# Mutating a nanobody against Sm D2

The target is small nuclear ribonucleoprotein Sm D2, a core component of the spliceosome.

Target sequence: MSLLNKPKTEMTPEELQKREEEEFNTGPLSVLTQSVKNNTQVLVNCRNNKKLLGRVKAFDRHCNMVLENVKEMWTEVPKSGKGKKKSKPVNKDRYISKMFLRGDSVIVVLRNPLITGK

Starting nanobody: QVQLQESGGGLVQAGGSLRLSCTVSGRTLSDGIMGWFRQAAGKGREFVAAMLLSSDLTYHTDSVKGRFTISKDSAKNTMYLQMNSLKPEDTAVYYCAHVPPSRVTDITRGYANWGQGTQVTVSS

In silico complex, binder last:
Amino acid sequence: MSLLNKPKTEMTPEELQKREEEEFNTGPLSVLTQSVKNNTQVLVNCRNNKKLLGRVKAFDRHCNMVLENVKEMWTEVPKSGKGKKKSKPVNKDRYISKMFLRGDSVIVVLRNPLITGK
Amino acid sequence: QVQLQESGGGLVQAGGSLRLSCTVSGRTLSDGIMGWFRQAAGKGREFVAAMLLSSDLTYHTDSVKGRFTISKDSAKNTMYLQMNSLKPEDTAVYYCAHVPPSRVTDITRGYANWGQGTQVTVSS
Repeated sequence: MSLLNKPKTEMTPEELQKREEEEFNTGPLSVLTQSVKNNTQVLVNCRNNKKLLGRVKAFDRHCNMVLENVKEMWTEVPKSGKGKKKSKPVNKDRYISKMFLRGDSVIVVLRNPLITGK
Repeated sequence: QVQLQESGGGLVQAGGSLRLSCTVSGRTLSDGIMGWFRQAAGKGREFVAAMLLSSDLTYHTDSVKGRFTISKDSAKNTMYLQMNSLKPEDTAVYYCAHVPPSRVTDITRGYANWGQGTQVTVSS
């Protein structure tokens, strides 16, 4: 019987600890758990239209994260001056060796299939 | 204006322990990132450890991992760096620093407020 279906107000301290383990191993946070365990990359889509490709060193239930070896990626549309055809987007990136990421900036976390093999 | 003051530095024998404090005034320690940096004589300032204040997440550089522990006491508006198993190469001026949450993507740079520094000397 899954503790995720039981109200937290009805749980003992031992059940609360077990529920936390179930949430991290089987819930939406499991991608982060596997990244930490296997030292593999994740792709994080952020609310500021940036994507982060990096390794998760640590995280919490609110998706606050410590990331390492991060490639931050985004696109910019150059300011057009004249001769108005639509400006093409330019891909940008930068390297961040270590960072904190606030969970409130995270839209989705995806496993990088190329790193995990098949 | 956030103001930071380090304390707790001094002379200690190799293998010993020391706890540095960083007291914050002007704002409460509730948000942003706090970090510890150090600068040995004739060298650049290097990152030591950082804490995301809205969380318990911390990061320690590899050379101090397992020996140094960053922590906070929100009631005292103070961040700490517990330094154990000290080595002569840990000798430096240690600085604490803070950056508000809207400015942080990199924990090794971009800190807005700095303390004056406290000297730690580890003798062999």

Numbering runs sequentially along each chain, without an antibody scheme. All structures and outcomes here are computed predictions of the interface, and none is measured.

The nanobody sits across the target's strands. Its Ile33, Ala50, Leu52, Leu57 and Ile107 gather around target Phe100, with Ile107 also hydrogen bonding to target Lys98, backbone to backbone. In CDR2, Ser55 and Tyr59 hydrogen bond to target Asp60 and Glu68, respectively. Each mutant is compared with its parent, the best design so far.

## I33Y

The predicted change in binding for I33Y is essentially none. This CDR1 position rests against target Phe100 as either isoleucine or tyrosine, and the ring finds no new partner. Ile33 stays.

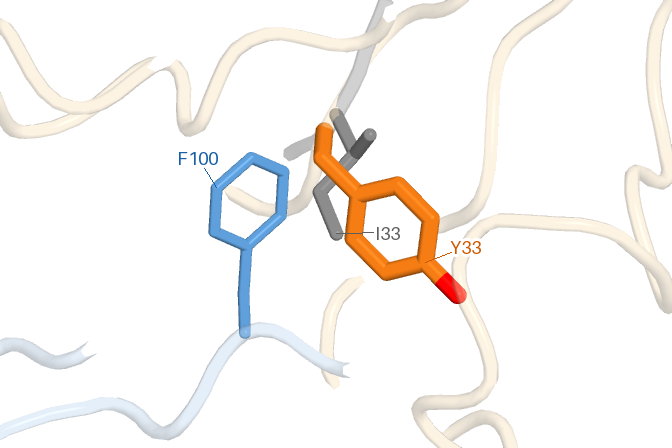
I33Y beside target Phe100, with the old side chain gray, the new one orange and the target's residues blue. Only one of the repeated predictions is pictured each time, with dashes for its possible hydrogen bonds; the text counts only contacts that most of the models share.

## S102G

The S102G mutant's predicted affinity sinks far below the parent's, and it has no reliable pose. Contacts don't explain this, since Ser102 has no steady hold on the target. Glycine may make CDR3 too flexible.

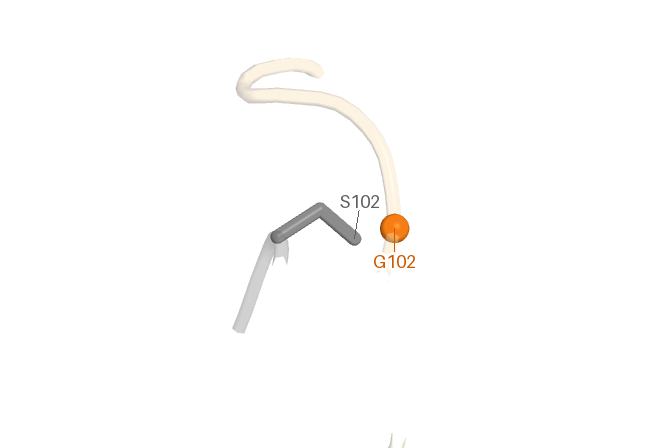
S102G laid onto the parent's pose, with no target residue close enough to draw.

## M51D and Y59M

My read on M51D with Y59M is a large predicted loss, with no convincing placement. In CDR2, Met51 only grazes target Phe100, while Tyr59 lies against target Val66, Glu68 and Lys98. Methionine cannot replace tyrosine's hydrogen bond, and aspartate puts charge in a hydrophobic position. Either could be responsible.

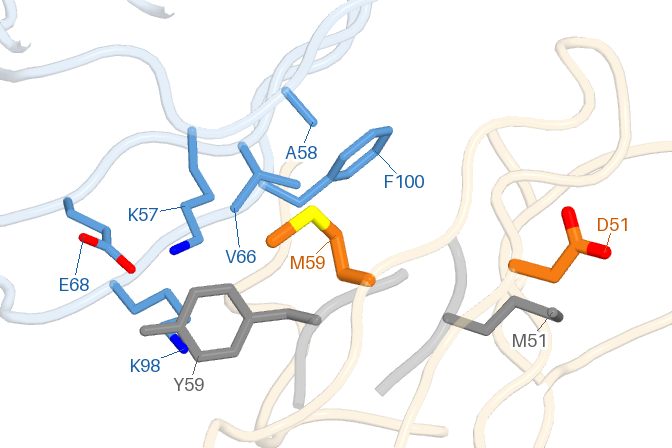
M51D and Y59M near target Val66, Glu68, Lys98 and Phe100.

## A50D, T105W, D106Y and I107F

For A50D, T105W, D106Y and I107F together, computed binding drops sharply and the pose becomes uncertain. The three CDR3 residues originally meet target Arg94, Ile96 and Lys98 through Phe100. Aromatics may crowd that stretch, while Asp50 would put charge against target Phe100.

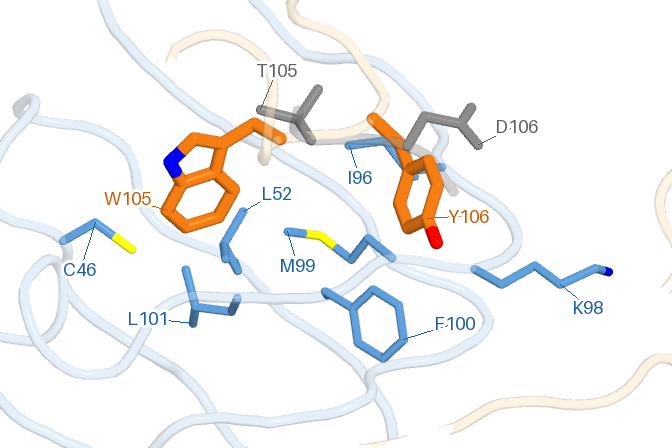
T105W and D106Y laid onto the parent's pose, near target Ile96, Lys98 and Phe100.

## A50F

The A50F mutant's predicted affinity rises above the parent's. In CDR2, alanine reaches only target Phe100, whereas phenylalanine also reaches Val66, plausibly filling spare hydrophobic space.

Nearby, the nanobody's Leu57 gives up Val66, its Tyr59 gains a hydrogen bond to target Lys98, and its Lys65 no longer sits near the like charge of target Lys57. This mutant becomes the parent.

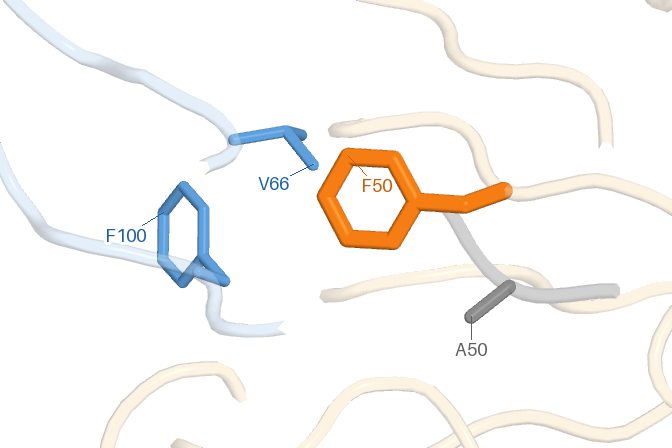
A50F beside target Val66 and Phe100.

## L52F and V104N

I read L52F with V104N as a steep fall in expected affinity, without a settled pose. In the parent, CDR2's Leu52 fits against target Asn64 and Phe100, and CDR3's Val104 just brushes Phe100. One mutation adds bulk and the other polarity, and this mutant cannot separate their effects.

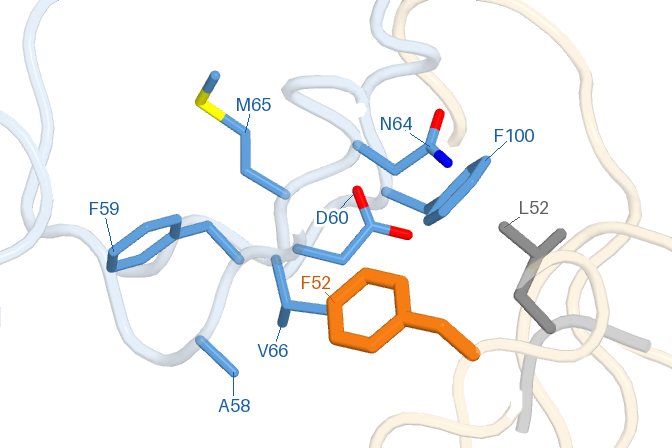
L52F near target Asp60, Asn64 and Phe100.

## P101S, R103Q, V104N and T105I

The modelled change for P101S, R103Q, V104N and T105I is an increase in binding. Along this part of CDR3, Asn104 now rests on target Leu101, where valine only brushed Phe100. Gln103 lightly touches target Arg102, while position 101 has no steady contact before or after. Ile105 keeps the backbone hydrogen bond that threonine makes to target Phe100 in the parent.

Removing Arg103's positive charge near a target arginine may help, but no single mutation can take the credit. All four carry forward.

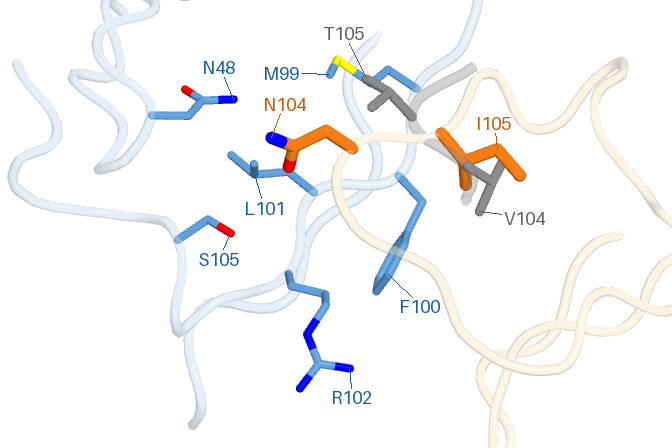
V104N and T105I near target Phe100, Leu101 and Arg102, with the old nanobody laid onto the new pose.

## L57W, Y59I, S102P and I105V

With L57W, Y59I, S102P and I105V, predicted affinity lands far below the parent's, and no dependable pose emerges. The nanobody's Leu57 nestles among target Ala58, Phe59, Asn64, Met65 and Phe100, where tryptophan may not fit. Tyr59's hydrogen bonds also go, and proline constrains CDR3 close to Ile105's backbone bond, so the cause stays open.

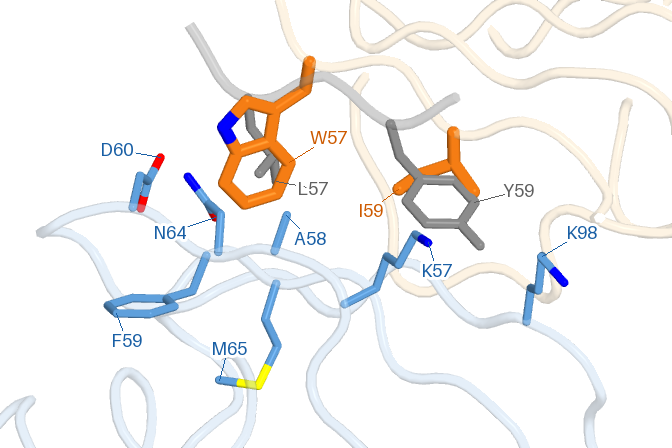
L57W and Y59I near target Lys57, Ala58, Phe59, Asn64 and Lys98.

## L52F

My reading of L52F alone is a large predicted loss, again with no trustworthy pose. The space leucine occupies against target Asn64 and Phe100 seems unable to take a rigid ring. This mutation could account for the earlier result with V104N.

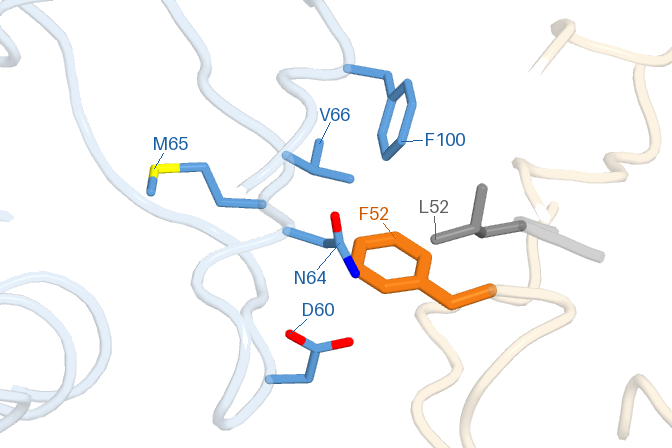
L52F beside target Asn64, Val66 and Phe100.

## Y59W

Computed binding for Y59W decreases sharply. Tryptophan still lies against target Lys57, Val66 and Lys98, and also packs against Glu68, while the nanobody's Leu57 regains Val66. But tyrosine's hydrogen bonds to Glu68 and Lys98 disappear. The larger ring may sit awkwardly among these charged side chains.

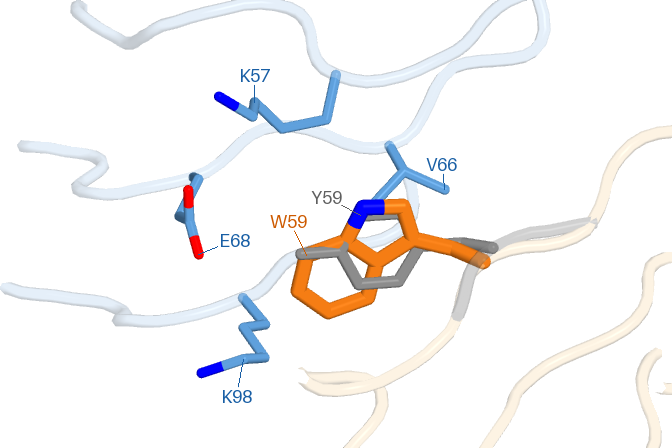
Y59W among target Lys57, Val66, Glu68 and Lys98.

## Y59W and I107D

Pairing Y59W with I107D sends expected affinity far below the parent's, and the pose is unresolved. The nanobody's Ile107 covers target Lys98, Met99 and Phe100, a largely hydrophobic contact that aspartate should suit poorly. Y59W is costly by itself, though, so aspartate's share is unclear.

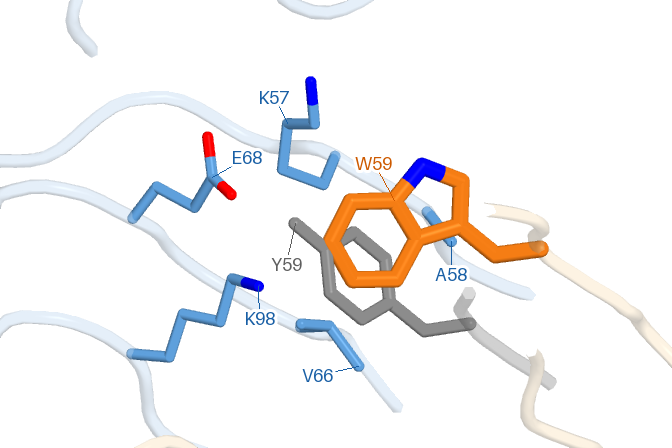
Y59W near target Lys57, Val66, Glu68 and Lys98.

## F50D, L57Q, N104E and I105V

My take on F50D, L57Q, N104E and I105V is a major predicted loss, with no firm placement. The CDR2 mutations put polar groups where Phe50 and Leu57 cover target Phe100 and its neighbors, a plausible cost. The CDR3 mutations, at contacts with target Leu101 and Phe100, may also contribute.

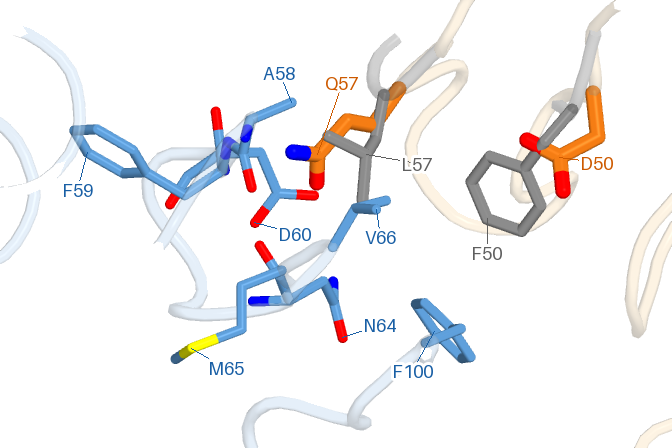
F50D and L57Q laid onto the parent's pose, near target Asn64, Val66 and Phe100.

## Q103E and N104Q

For Q103E with N104Q, predicted binding goes up. Where Gln103 only skimmed target Arg102, Glu103 makes a backbone-to-backbone hydrogen bond with it and rests against target Ser105. The longer Gln104 keeps target Leu101 and reaches Met99 as well.

CDR3 thus appears to pair further along the target's strand. Glutamate's charge may suit the nearby arginine, although no salt bridge appears. The pair carries forward, with the credit shared.

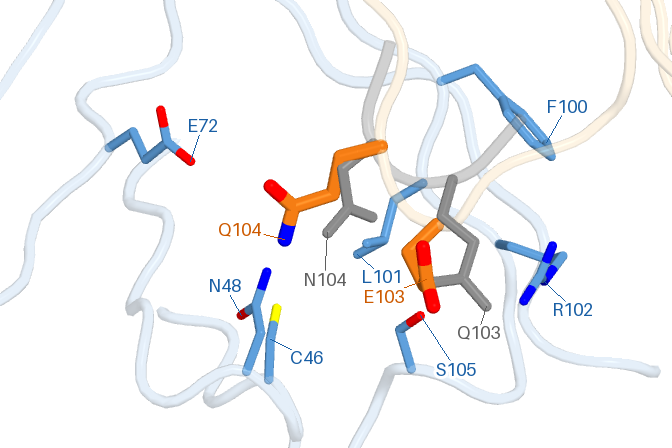
Q103E and N104Q near target Leu101, Arg102 and Ser105.

## S55E

The S55E mutant's modelled affinity falls far below the parent's. Serine in CDR2 hydrogen bonds to target Asp60. Glutamate loses that bond and brings a negative charge close to the aspartate, so repulsion is a likely reason.

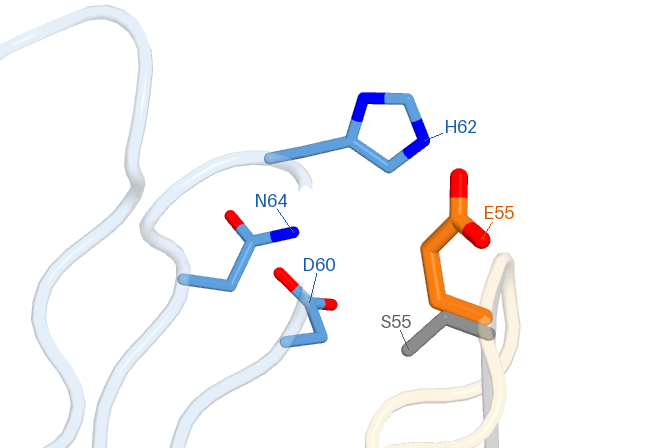
S55E near target Asp60, His62 and Asn64.

## I33V, S101P, D106K and I107L

I read I33V, S101P, D106K and I107L as a large predicted loss, with no clear pose. In this parent, Ser101 hydrogen bonds to target Arg102, which proline's side chain cannot do. Lys106 would bring positive charge near target Lys98, and the two isoleucine swaps reshape the cover over target Phe100. Any of these could matter.

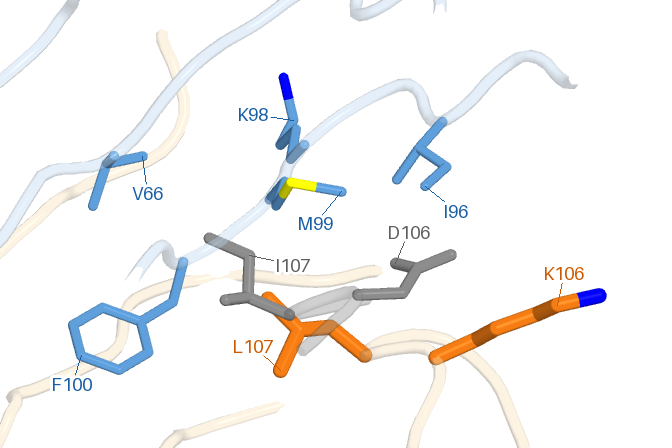
D106K and I107L laid onto the parent's pose, near target Ile96, Lys98 and Phe100.

## L52G, Y59Q, I105V and I107N

Under L52G, Y59Q, I105V and I107N, computed binding drops steeply and the nanobody has no reliable placement. Leu52, Ile105 and Ile107 all touch target Phe100 in the parent, and Tyr59 covers target Val66. Making them all smaller or more polar probably strips away too much hydrophobic contact.

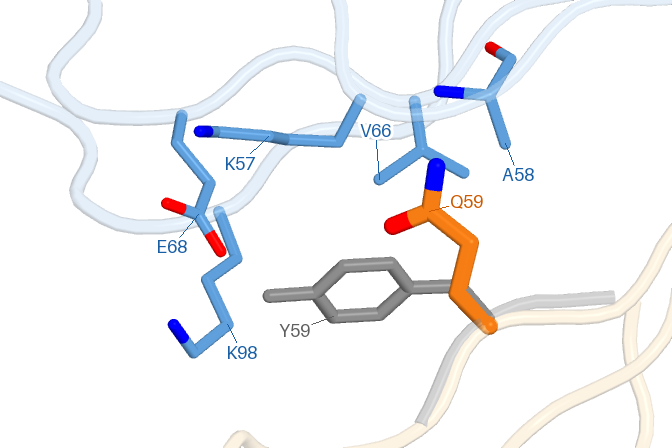
Y59Q laid onto the parent's pose, near target Lys57, Val66, Glu68 and Lys98.

## Y59I

The Y59I mutant's predicted affinity stays about level with the parent's. Isoleucine keeps the packing against target Lys57 and Val66 but loses the hydrogen bonds to Glu68 and Lys98. The nanobody's Asp62 gains a salt bridge to target Lys57, which may compensate, although its Lys65 also comes near that positive charge.

Tyrosine's hydrogen bonds therefore look replaceable, and their loss alone may not explain Y59W. The parent keeps Tyr59.

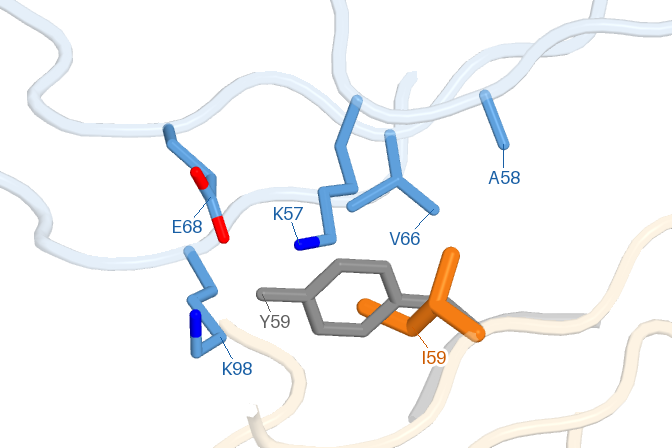
Y59I near target Lys57, Val66, Glu68 and Lys98.

## Y59G

My read on Y59G is a large loss in expected affinity. Glycine holds none of tyrosine's contacts. The nanobody's Leu57 picks up target Val66, but its Phe50 loses target Phe100. Taken with isoleucine and tryptophan, this suggests position 59 needs enough bulk to pack, within a limit on size or shape.

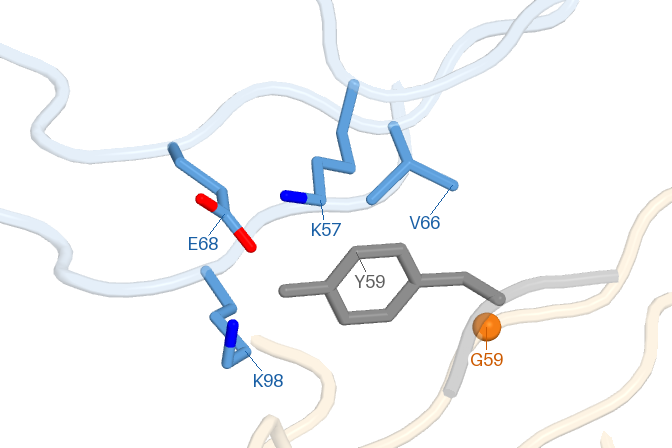
Y59G near target Lys57, Val66, Glu68 and Lys98.

## The final design

The best design is the one produced by Q103E and N104Q. Relative to the start it carries A50F, P101S, R103E, V104Q and T105I. Its predicted binding is far better, and its modelled interface is confident.

Final sequence: QVQLQESGGGLVQAGGSLRLSCTVSGRTLSDGIMGWFRQAAGKGREFVAFMLLSSDLTYHTDSVKGRFTISKDSAKNTMYLQMNSLKPEDTAVYYCAHVPSSEQIDITRGYANWGQGTQVTVSS

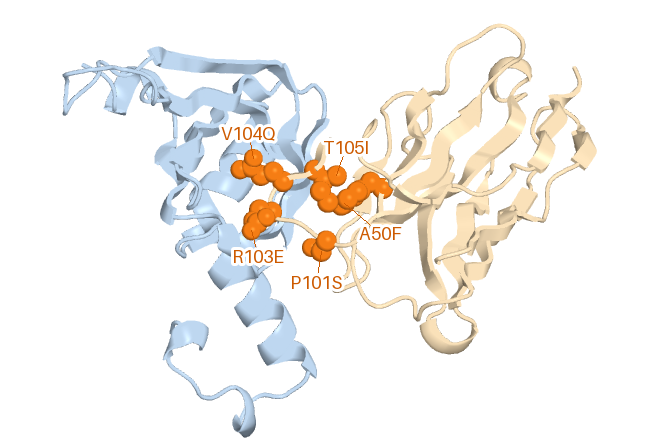
The final complex, with the target pale blue, the nanobody pale orange and side chains that differ from the start as orange spheres.

## What Sm D2 wants from a binder

The predictions favor hydrophobic cover around target Phe100 and Val66. On the nanobody, that means phenylalanine at 50 and leucine at 52, supported by Leu57, Ile105 and Ile107, though those three are never mutated singly. Position 33 accepts isoleucine or tyrosine. Position 59 does well with tyrosine or isoleucine, and position 55 with a small hydrogen bond donor facing target Asp60.

They also favor a CDR3 whose backbone pairs with target Lys98, Phe100 and Arg102 through positions 107, 105 and 103. Ser101, Glu103 and Gln104 suit this stretch as a group.

The clearest predicted penalties come from phenylalanine at 52, glutamate at 55, tryptophan or glycine at 59, and glycine at 102. Charged or polar replacements around target Phe100 also look best avoided, although that evidence comes only from combined mutations.